# An antibody Fv against the archaeal UPF0175 protein AF_0597

The starting design is an antibody Fv that sits across helices and a connecting loop of AF_0597.

Target: MGEGVYVRLWFPKDITKILGEKRLEEEAKLLVAIELYREGIVSLGKAAEIADLSIREFLYELRRRNVPLNYDLEELQKDIDVVGELL

Starting design: VH: QVQLQQSGPRLVRPSQTLSLTCAISGDSITKTRYAWSWIRQSPSRGLEWLGRTIYLLKQINKYAVSVESRITVNPDTSRNQFTLQLNSVTPEDTALYYCARTDLEYILSLWVDYWGQGTLVTVSS VL: QSALTQPASVSGSPGQSITISCTGTSSDIGEDNFVHWYQQHPDKAPKVLLYEDSKRPSGVSSRFSGSKSGNTASLTISGLQAEDQADYHCQSLNSKFLLVFGGGTKLTVL

Here is the predicted structure of the unmutated complex.
């Protein structure tokens, strides 16, 4: 968790005036995290970390977007302790 | 298609253990997208969720606060069924007991999609 | 002493609309959790009527609708029919992931 990289994203100034740079950054991280999770590239816990959200907050964002949990055995093994603490 | 079939004694004496079994057909207790619950109903308290077991590579259980010191819910994966044990019963435990399945597709949204037929259990001397 | 509060009974005539309320504390009903509704005819197990505040399972008439505002959820039945006479229960998942039910509402169709 200590190592990571930064990715630069360009947005037109008129968009950043409407939404604000901090909100735009947060939404971009969230949407990327959701897509990485949906594609099975990252676990639930890693996706929440990328989004800078708690697991419960991330689960709520998945539900708002109709993204179901992946109960495939291999993916579930990565998330079992996190899910088990909630349930 | 999915059916939950209950069995167990209908009369239990005070201080004894109430034991019920729910057999599952048309589905598997080891499927990871479902939780398996016990819910009871009485005229004075209405519907009351008692607890659940979830088989997510391991057994995960949660119980209602009101019964958590007396209740155990156990899966039996070899028989595709799950059981309720409620210890030290009193006449206040007299109720119609249901087993139930809840969908876990969206963890924050645990609603009941299948109910067993119900078993009326009377606790009296 | 149900965690969720419902009226004990509601009545209406055929063709009318009626609403059944379900109220809880903020930990039992809020913006970030869901309320579900069950219909129960006499001597039968309940069956899900609405889930996640307002969603209808396949086979449930569009006469049944739901909403949630603040700490109160509402079930509305429009075009009331004789077969709607039943008990109605609300349920949520509280902040500790425990299922909690309302006390139930008996609907009488006059």
């Amino acid at each position: 968790m200590g190592e990571g990289v930064y990715v630069r994203l360009w947005f037109p100034k008129d968009i950043t005036k409407i939404l604000g740079e901090k909100r735009l950054e947060e939404e971009a991280k969230l949407l990327v995290a959701i897509e990485l999770y949906r594609e099975g590239i990252v676990s639930l816990g890693k996706a929440a970390e990328i989004a800078d959200l708690s697991i419960r907050e991330f689960l709520y964002e998945l539900r708002r977007r109709n993204v179901p949990l992946n109960y495939d055995l291999e993916e579930l093994q990565k998330d079992i302790d996190v899910v088990g603490e909630l349930l | 298609q999915v059916q939950l079939q209950q069995s167990g004694p209908r009369l239990v004496r005070p201080s004894q253990t109430l034991s019920l079994t729910c057999a599952i057909s048309g589905d598997s207790i080891t499927k990871t997208r479902y939780a398996w619950s016990w819910i009871r109903q009485s005229p004075s308290r209405g519907l009351e969720w008692l607890g659940r077991t979830i088989y997510l590579l391991k057994q995960i259980n949660k119980y209602a606060v009101s019964v958590e010191s007396r209740i155990t819910v156990n899966p039996d994966t070899s028989r595709n069924q799950f059981t309720l044990q409620l210890n030290s019963v009193t006449p206040e435990d007299t109720a119609l007991y249901y087993c139930a399945r809840t969908d876990l597709e969206y963890i924050l949204s645990l609603w009941v999609d299948y109910w067993g037929q119900g078993t009326l259990v009377t606790v009296s001397s | 002493q149900s965690a969720l509060t419902q009226p004990a009974s509601v009545s209406g005539s055929p063709g009318q609309s009626i609403t059944i309320s379900c109220t809880g504390t903020s930990s039992d009903i809020g913006e970030d959790n869901f309320v579900h509704w069950y219909q129960q005819h006499p001597d039968k197990a309940p069956k899900v009527l609405l889930y996640e505040d307002s969603k209808r399972p396949s086979g449930v008439s569009s006469r049944f609708s739901g909403s949630k505002s603040g700490n109160t959820a509402s079930l509305t039945i429009s075009g009331l029919q004789a077969e709607d006479q039943a008990d109605y229960h609300c349920q949520s998942l509280n902040s500790k992931f425990l299922l909690v039910f309302g006390g139930g509402t008996k609907l009488t169709v006059l």

CDR-H3 lies at the center, reaching from target Arg56 to Leu87. CDR-H2 covers hydrophobic residues toward the target's C terminus, while VL faces target Arg56, Tyr60 and Arg63.

All structures are computed, and effects on binding are judged from their modelled interfaces rather than measured. Numbering is sequential along each chain. Binder residues are marked VH or VL, and unmarked residues are the target's. Each mutant is compared with the parent sequence, the best design so far.

## The light chain's edge and the central loop

What do VL Asp32Phe and VL Asn33Ser do, where the aspartate touches Tyr60 and the asparagine has no steady partner?

Prediction: They are expected to enhance affinity, and both enter the parent sequence. The phenylalanine lies against Glu57 and Tyr60, while its backbone, the serine and the CDR-L3 backbone hydrogen-bond to Arg56. These gains probably outweigh CDR-H3's lost hydrogen bonds to Asn66 and Leu69, though neither swap can be credited alone.

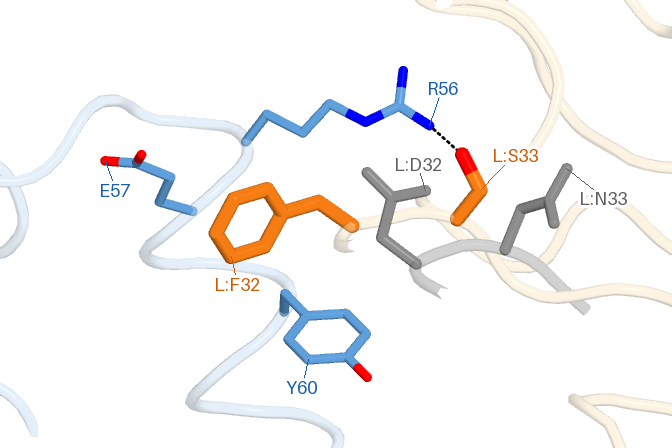
VL Asp32Phe and VL Asn33Ser, old side chains gray and new ones orange, with target Arg56, Glu57 and Tyr60 in blue. Here and below, any dashes link polar atoms that lie close in one sampled model; the discussion ignores those that don't recur across predictions.

VL Ser33 hydrogen-bonds to Arg56. How does VL Ser33Glu compare?

Prediction: Expected affinity is about the same. Glutamate forms a salt bridge with Arg56, but the cost of shedding water may cancel the benefit.

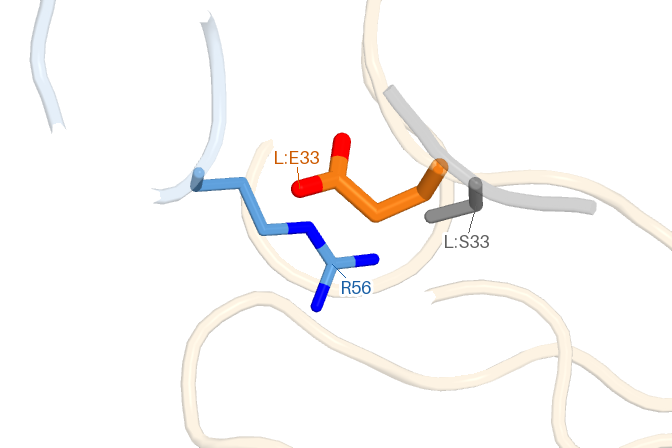
VL Ser33Glu beside Arg56.

What about VH Tyr106Lys with VL Ser95Tyr? The original tyrosine rests on Arg63, Val67 and Pro68, and the serine grazes Arg56.

Prediction: This is a far poorer predicted binder that cannot be placed reliably on the target. Trading a ring for a positive charge near Arg63 is a plausible cause.

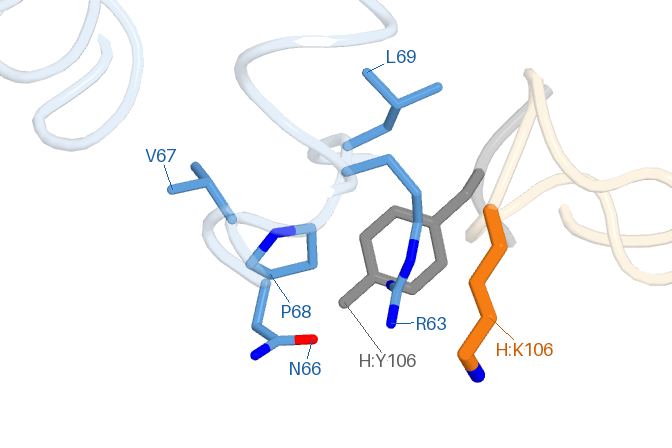
VH Tyr106Lys with Arg63 and the loop from Asn66 to Leu69.

Does VL Ser95Ile alone matter, given the serine's faint contact with Arg56?

Prediction: The predicted effect is neutral. Isoleucine also only brushes Arg56, suggesting a peripheral position.

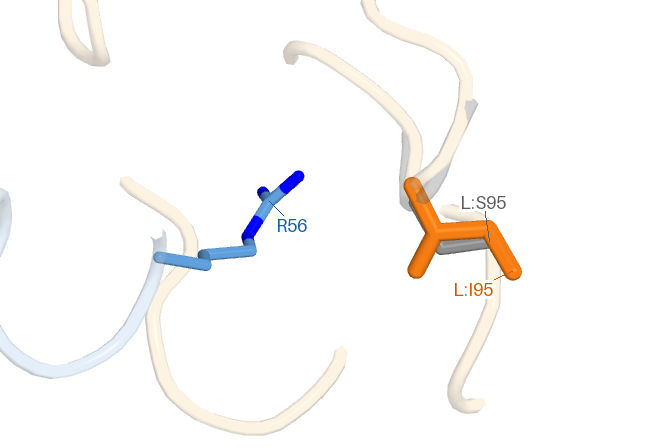
VL Ser95Ile near Arg56.

VH Leu57 touches Leu73, Leu76 and Gln77, and VH Tyr106 covers Arg63, Val67 and Pro68. What follows from VH Leu57Tyr plus VH Tyr106Gln?

Prediction: The pair is expected to reduce affinity. The new tyrosine meets Ile80 instead, and glutamine keeps only Arg63. Lost packing at either site could be responsible.

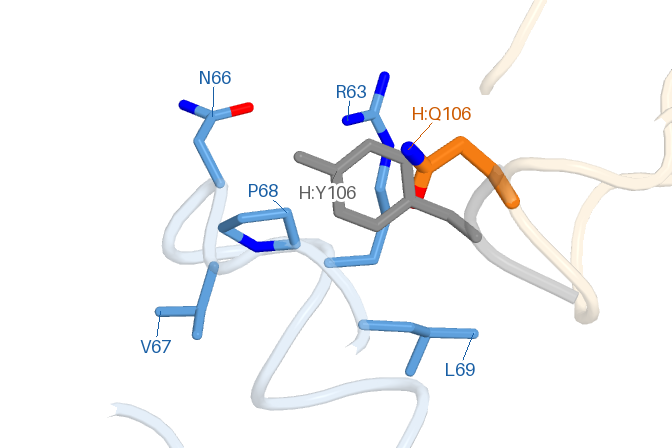
VH Tyr106Gln with Arg63, Val67 and Pro68.

How do VH Leu110Glu and VL Glu52Lys fare, replacing a leucine that skims Leu87 and a glutamate salt-bridged to Arg63?

Prediction: They are predicted to diminish binding sharply, and the modelled placement becomes uncertain. Repulsion between the lysine and Arg63 is a likely contributor.

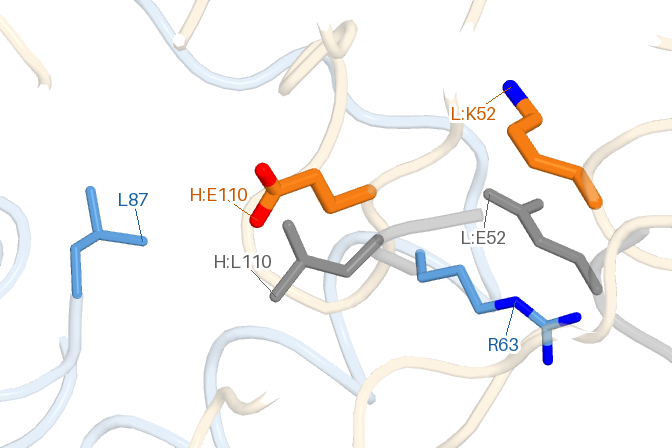
VL Glu52Lys and VH Leu110Glu with Arg63 and Leu87.

What if VH Tyr106Val replaces the ring over Arg63, Val67 and Pro68, while VL Ser95Gln changes the serine at the fringe of Arg56?

Prediction: The predicted effect is negative. Glutamine reaches Arg56, but valine retains only Arg63 and seems too small to cover the target's loop.

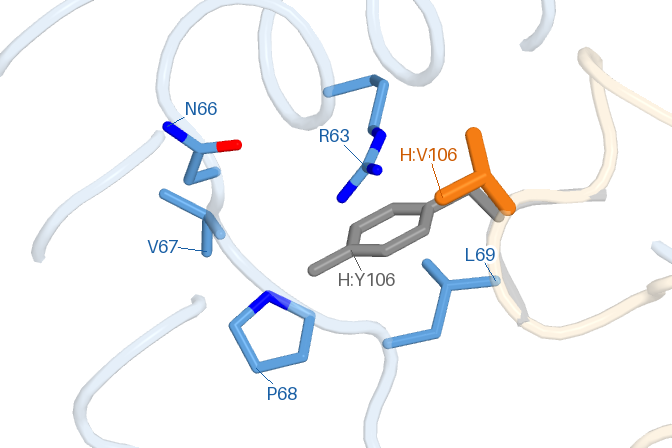
VH Tyr106Val with Arg63, Val67 and Pro68.

## Around Arg56, Tyr60 and Arg63

VL Phe32 lies against Glu57 and Tyr60, its backbone bonded to Arg56. What does VL Phe32Arg do?

Prediction: It is expected to hurt. Arginine keeps the packing partners, adds Leu53 and forms a salt bridge with Glu61, yet both it and VL Ser33 lack the hydrogen bonds to Arg56. A ring here may hold CDR-L1 in position for those bonds.

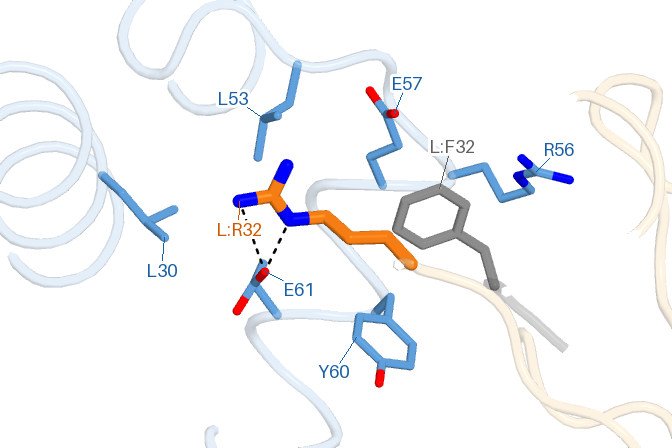
VL Phe32Arg among Leu53, Arg56, Glu57, Tyr60 and Glu61.

What happens when VL Glu52Asp shortens the acid that pairs with Arg63?

Prediction: This swap is predicted to boost binding greatly and joins the parent sequence. The salt bridge persists, VL Lys55 now leans on Arg63, and VH Glu105 regains its backbone hydrogen bond with Leu69. The shorter acid may let neighboring loops settle more snugly.

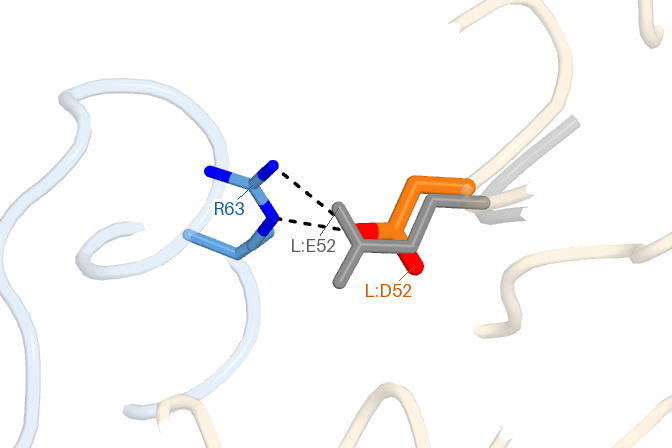
VL Glu52Asp beside Arg63.

VH Leu108 nestles among Arg56, Leu59 and Tyr60, and VL Phe34 touches Tyr60 and Arg63. How about VH Leu108Phe with VL Phe34Asp?

Prediction: The predicted effect is strongly negative. Aspartate pairs with Arg63 but gives up Tyr60, while the new ring contacts Arg63 in place of Arg56. CDR-H3 also loses contacts with Val83 and Leu87. New polar bonds apparently cannot make up for disturbed packing.

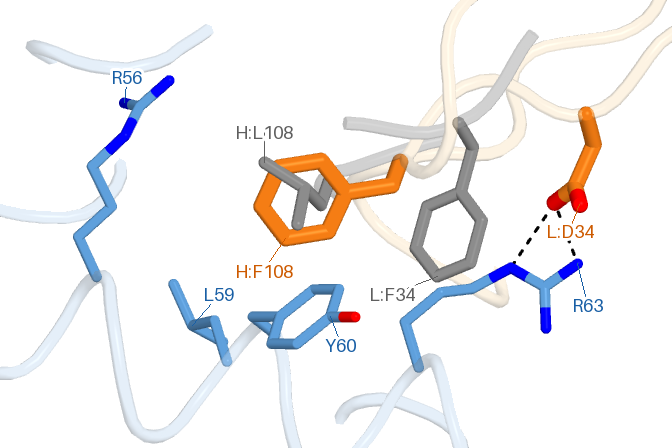
VH Leu108Phe and VL Phe34Asp with Arg56, Leu59, Tyr60 and Arg63.

What comes of VH Leu110Ile and VL Ser33His, where the leucine grazes Leu87 and the serine bonds to Arg56?

Prediction: Modelled binding hardly changes. Histidine also hydrogen-bonds to Arg56 and isoleucine stays marginal, so both seem to fill the old roles.

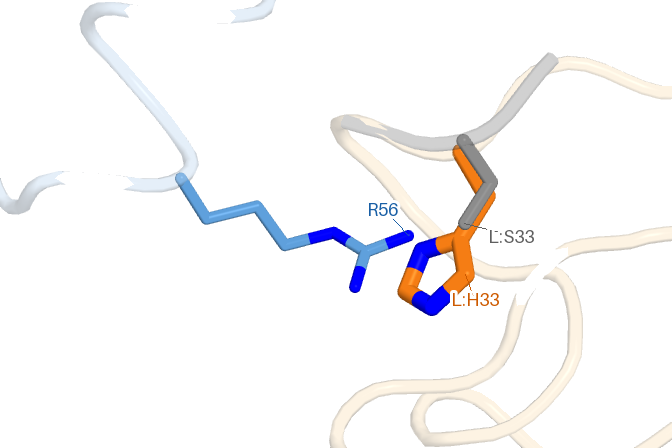
VL Ser33His beside Arg56.

VH Arg33 rests on Tyr71, and VL Ser33 bonds to Arg56. What is the effect of VH Arg33Thr with VL Ser33Arg?

Prediction: The mutant is a poorer predicted binder. Threonine still meets Tyr71, but the new arginine sits against Arg56, making charge repulsion the likelier explanation.

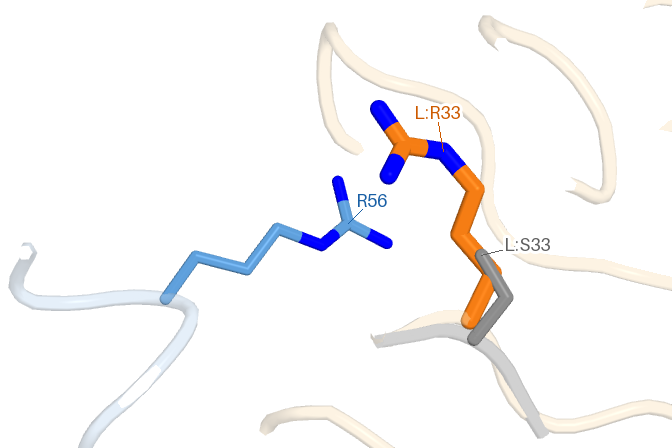
VL Ser33Arg next to Arg56.

## Around Tyr71 and the C terminus

VH Ser109 and VH Leu110 lightly touch Arg63 and Leu87, respectively. What do VH Ser109Trp and VH Leu110Trp bring?

Prediction: They are expected to reduce affinity substantially. VH Trp109 lies against Arg63 and VH Trp110 remains marginal, while other VH residues lose contacts with Tyr71 and Leu87. The combined bulk may displace nearby loops.

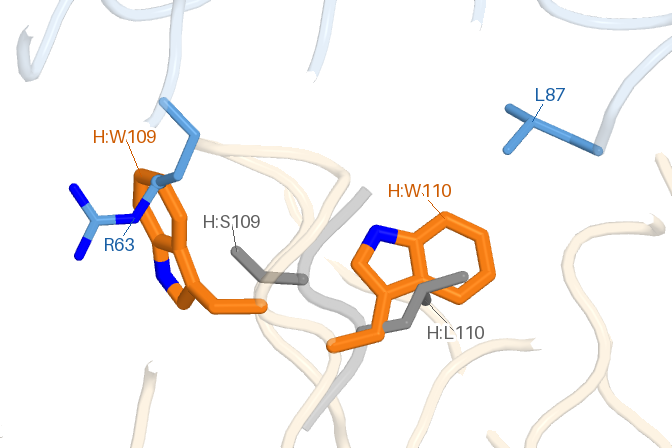
VH Ser109Trp and VH Leu110Trp with Arg63 and Leu87.

How does VH Arg52Lys with VH Leu110Tyr compare, given that the arginine hydrogen-bonds to the backbone of Leu87 and the leucine skims that residue?

Prediction: It is an equivalent predicted binder. Lysine loses the bond, and tyrosine finds no lasting partner. VH Lys62 may compensate by shifting its hydrogen bonding from the backbone of Leu86 to those of Glu85 and Leu87.

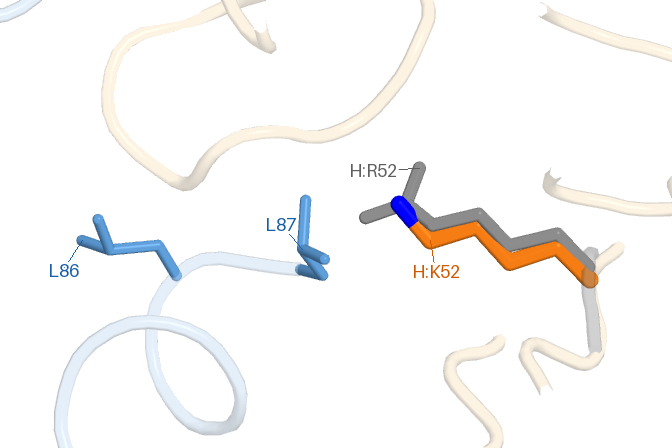
VH Arg52Lys with Leu86 and Leu87.

What about VH Arg33Phe and VL Phe97Leu, at positions touching Tyr71 and Leu86, respectively?

Prediction: Together they are expected to hurt considerably. Both keep their partners and the leucine adds Arg56, although VH Leu56 leaves Tyr71 and VL Lys55 no longer rests on Arg63. These changes do not readily explain so large a drop.

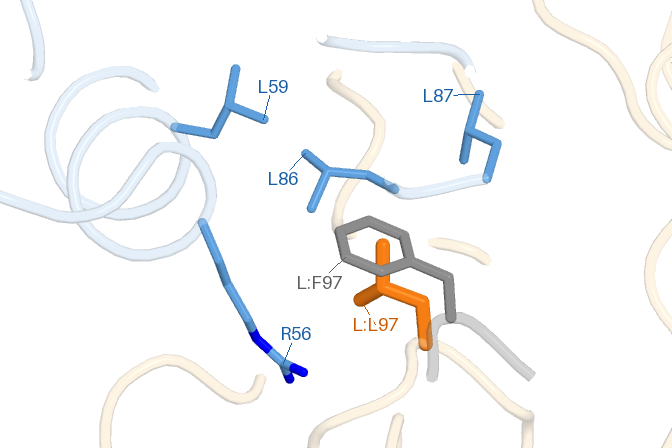
VL Phe97Leu with Arg56, Leu59, Leu86 and Leu87.

## The stretch from Arg63 to Tyr71

VH Glu105 touches Pro68 and shares a backbone hydrogen bond with Leu69, while VH Leu110 brushes Leu87. What do VH Glu105Lys and VH Leu110Tyr do?

Prediction: They give a better predicted binder, which becomes the parent sequence. Lysine keeps the glutamate's contacts, and tyrosine makes no steady ones. Elsewhere, VH Ser109 settles against Arg63 and VL Phe97 reaches Leu59, while some contacts with Ile80 and Leu87 disappear. The contacts offer no clear reason, and neither swap is tested alone.

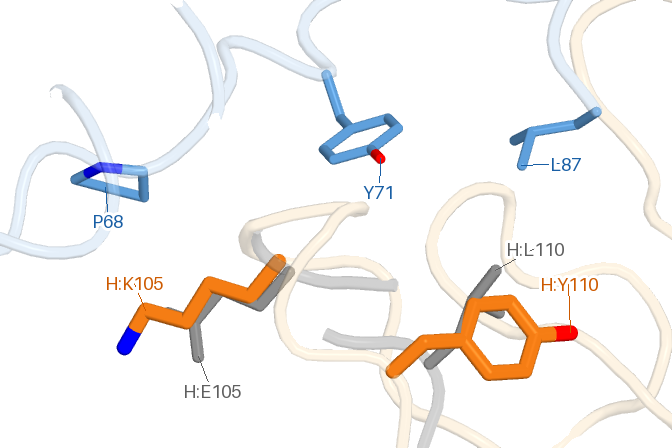
VH Glu105Lys and VH Leu110Tyr with Pro68, Tyr71 and Leu87.

VH Tyr106 spans Arg63 and Asn66 to Pro68, and VL Phe32 meets Arg56, Glu57 and Tyr60. What happens with VH Tyr106Phe and VL Phe32Tyr?

Prediction: Expected affinity holds steady. The contacts are preserved, suggesting that the ring matters more than the hydroxyl at both sites.

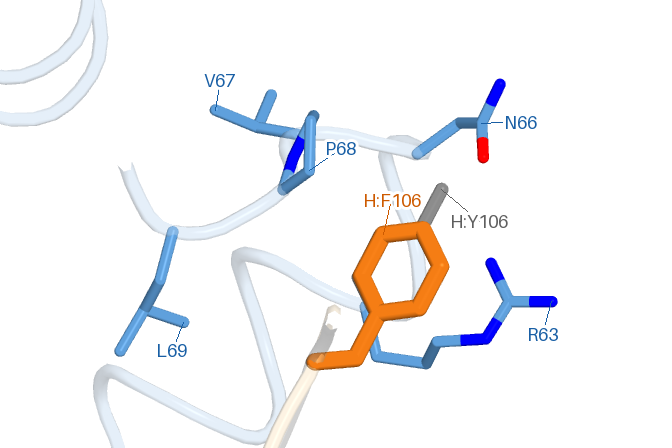
VH Tyr106Phe with Arg63 and the loop from Asn66 to Leu69.

What follows from VH Leu104Ile and VL Asp52Gln, where the leucine's backbone bonds to Tyr71 and the aspartate pairs with Arg63?

Prediction: The swaps are predicted to diminish binding markedly. Isoleucine keeps the backbone bond, but glutamine bonds to Asn66 instead of Arg63. The Fv shifts, and VH Tyr106 also leaves Arg63. Loss of the salt bridge is the likelier cause, though isoleucine may contribute.

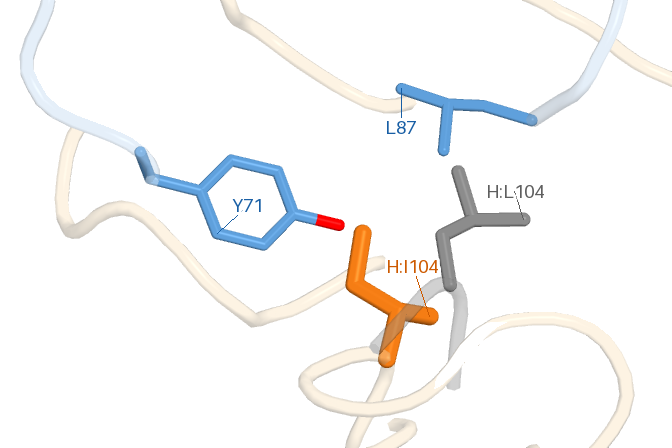
VH Leu104Ile with Tyr71 and Leu87.

## The whole interface

The best design carries VL Asp32Phe, VL Asn33Ser, VL Glu52Asp, VH Glu105Lys and VH Leu110Tyr. It is a far better predicted binder than the start, and its interface is modelled with confidence.

Final design: VH: QVQLQQSGPRLVRPSQTLSLTCAISGDSITKTRYAWSWIRQSPSRGLEWLGRTIYLLKQINKYAVSVESRITVNPDTSRNQFTLQLNSVTPEDTALYYCARTDLKYILSYWVDYWGQGTLVTVSS VL: QSALTQPASVSGSPGQSITISCTGTSSDIGEFSFVHWYQQHPDKAPKVLLYDDSKRPSGVSSRFSGSKSGNTASLTISGLQAEDQADYHCQSLNSKFLLVFGGGTKLTVL

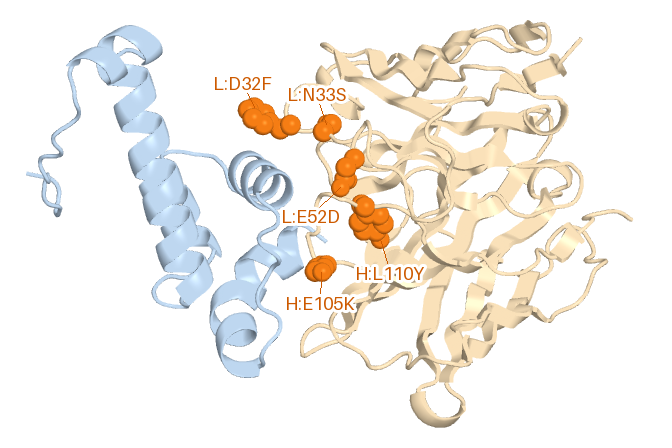
The final complex, target pale blue and binder pale orange, with side chains that differ from the start as orange spheres.

The predictions favor a binder that accommodates the target's arginines and covers the surfaces around them. Arg63 is best served by an acid at VL 52, with aspartate well ahead of glutamate. Arg56 takes backbone hydrogen bonds from CDR-L1 and CDR-L3, plus a polar partner at VL 33, where serine, glutamate and histidine all fit. Aromatic rings are favored at VL 32, against Tyr60, and at VH 106, over Val67 and Pro68.

The favored designs also keep hydrophobic side chains at VH 54, 56, 57, 107 and 108 and at VL 34 and 97, although none is varied alone. VL 95 and VH 110 appear more tolerant. With the caution that most evidence comes from paired swaps, the predictions argue against positive charge at VL 32, VL 33, VL 52 or VH 106, against tryptophans at both VH 109 and VH 110, and against gaining a salt bridge at the expense of a well-seated ring.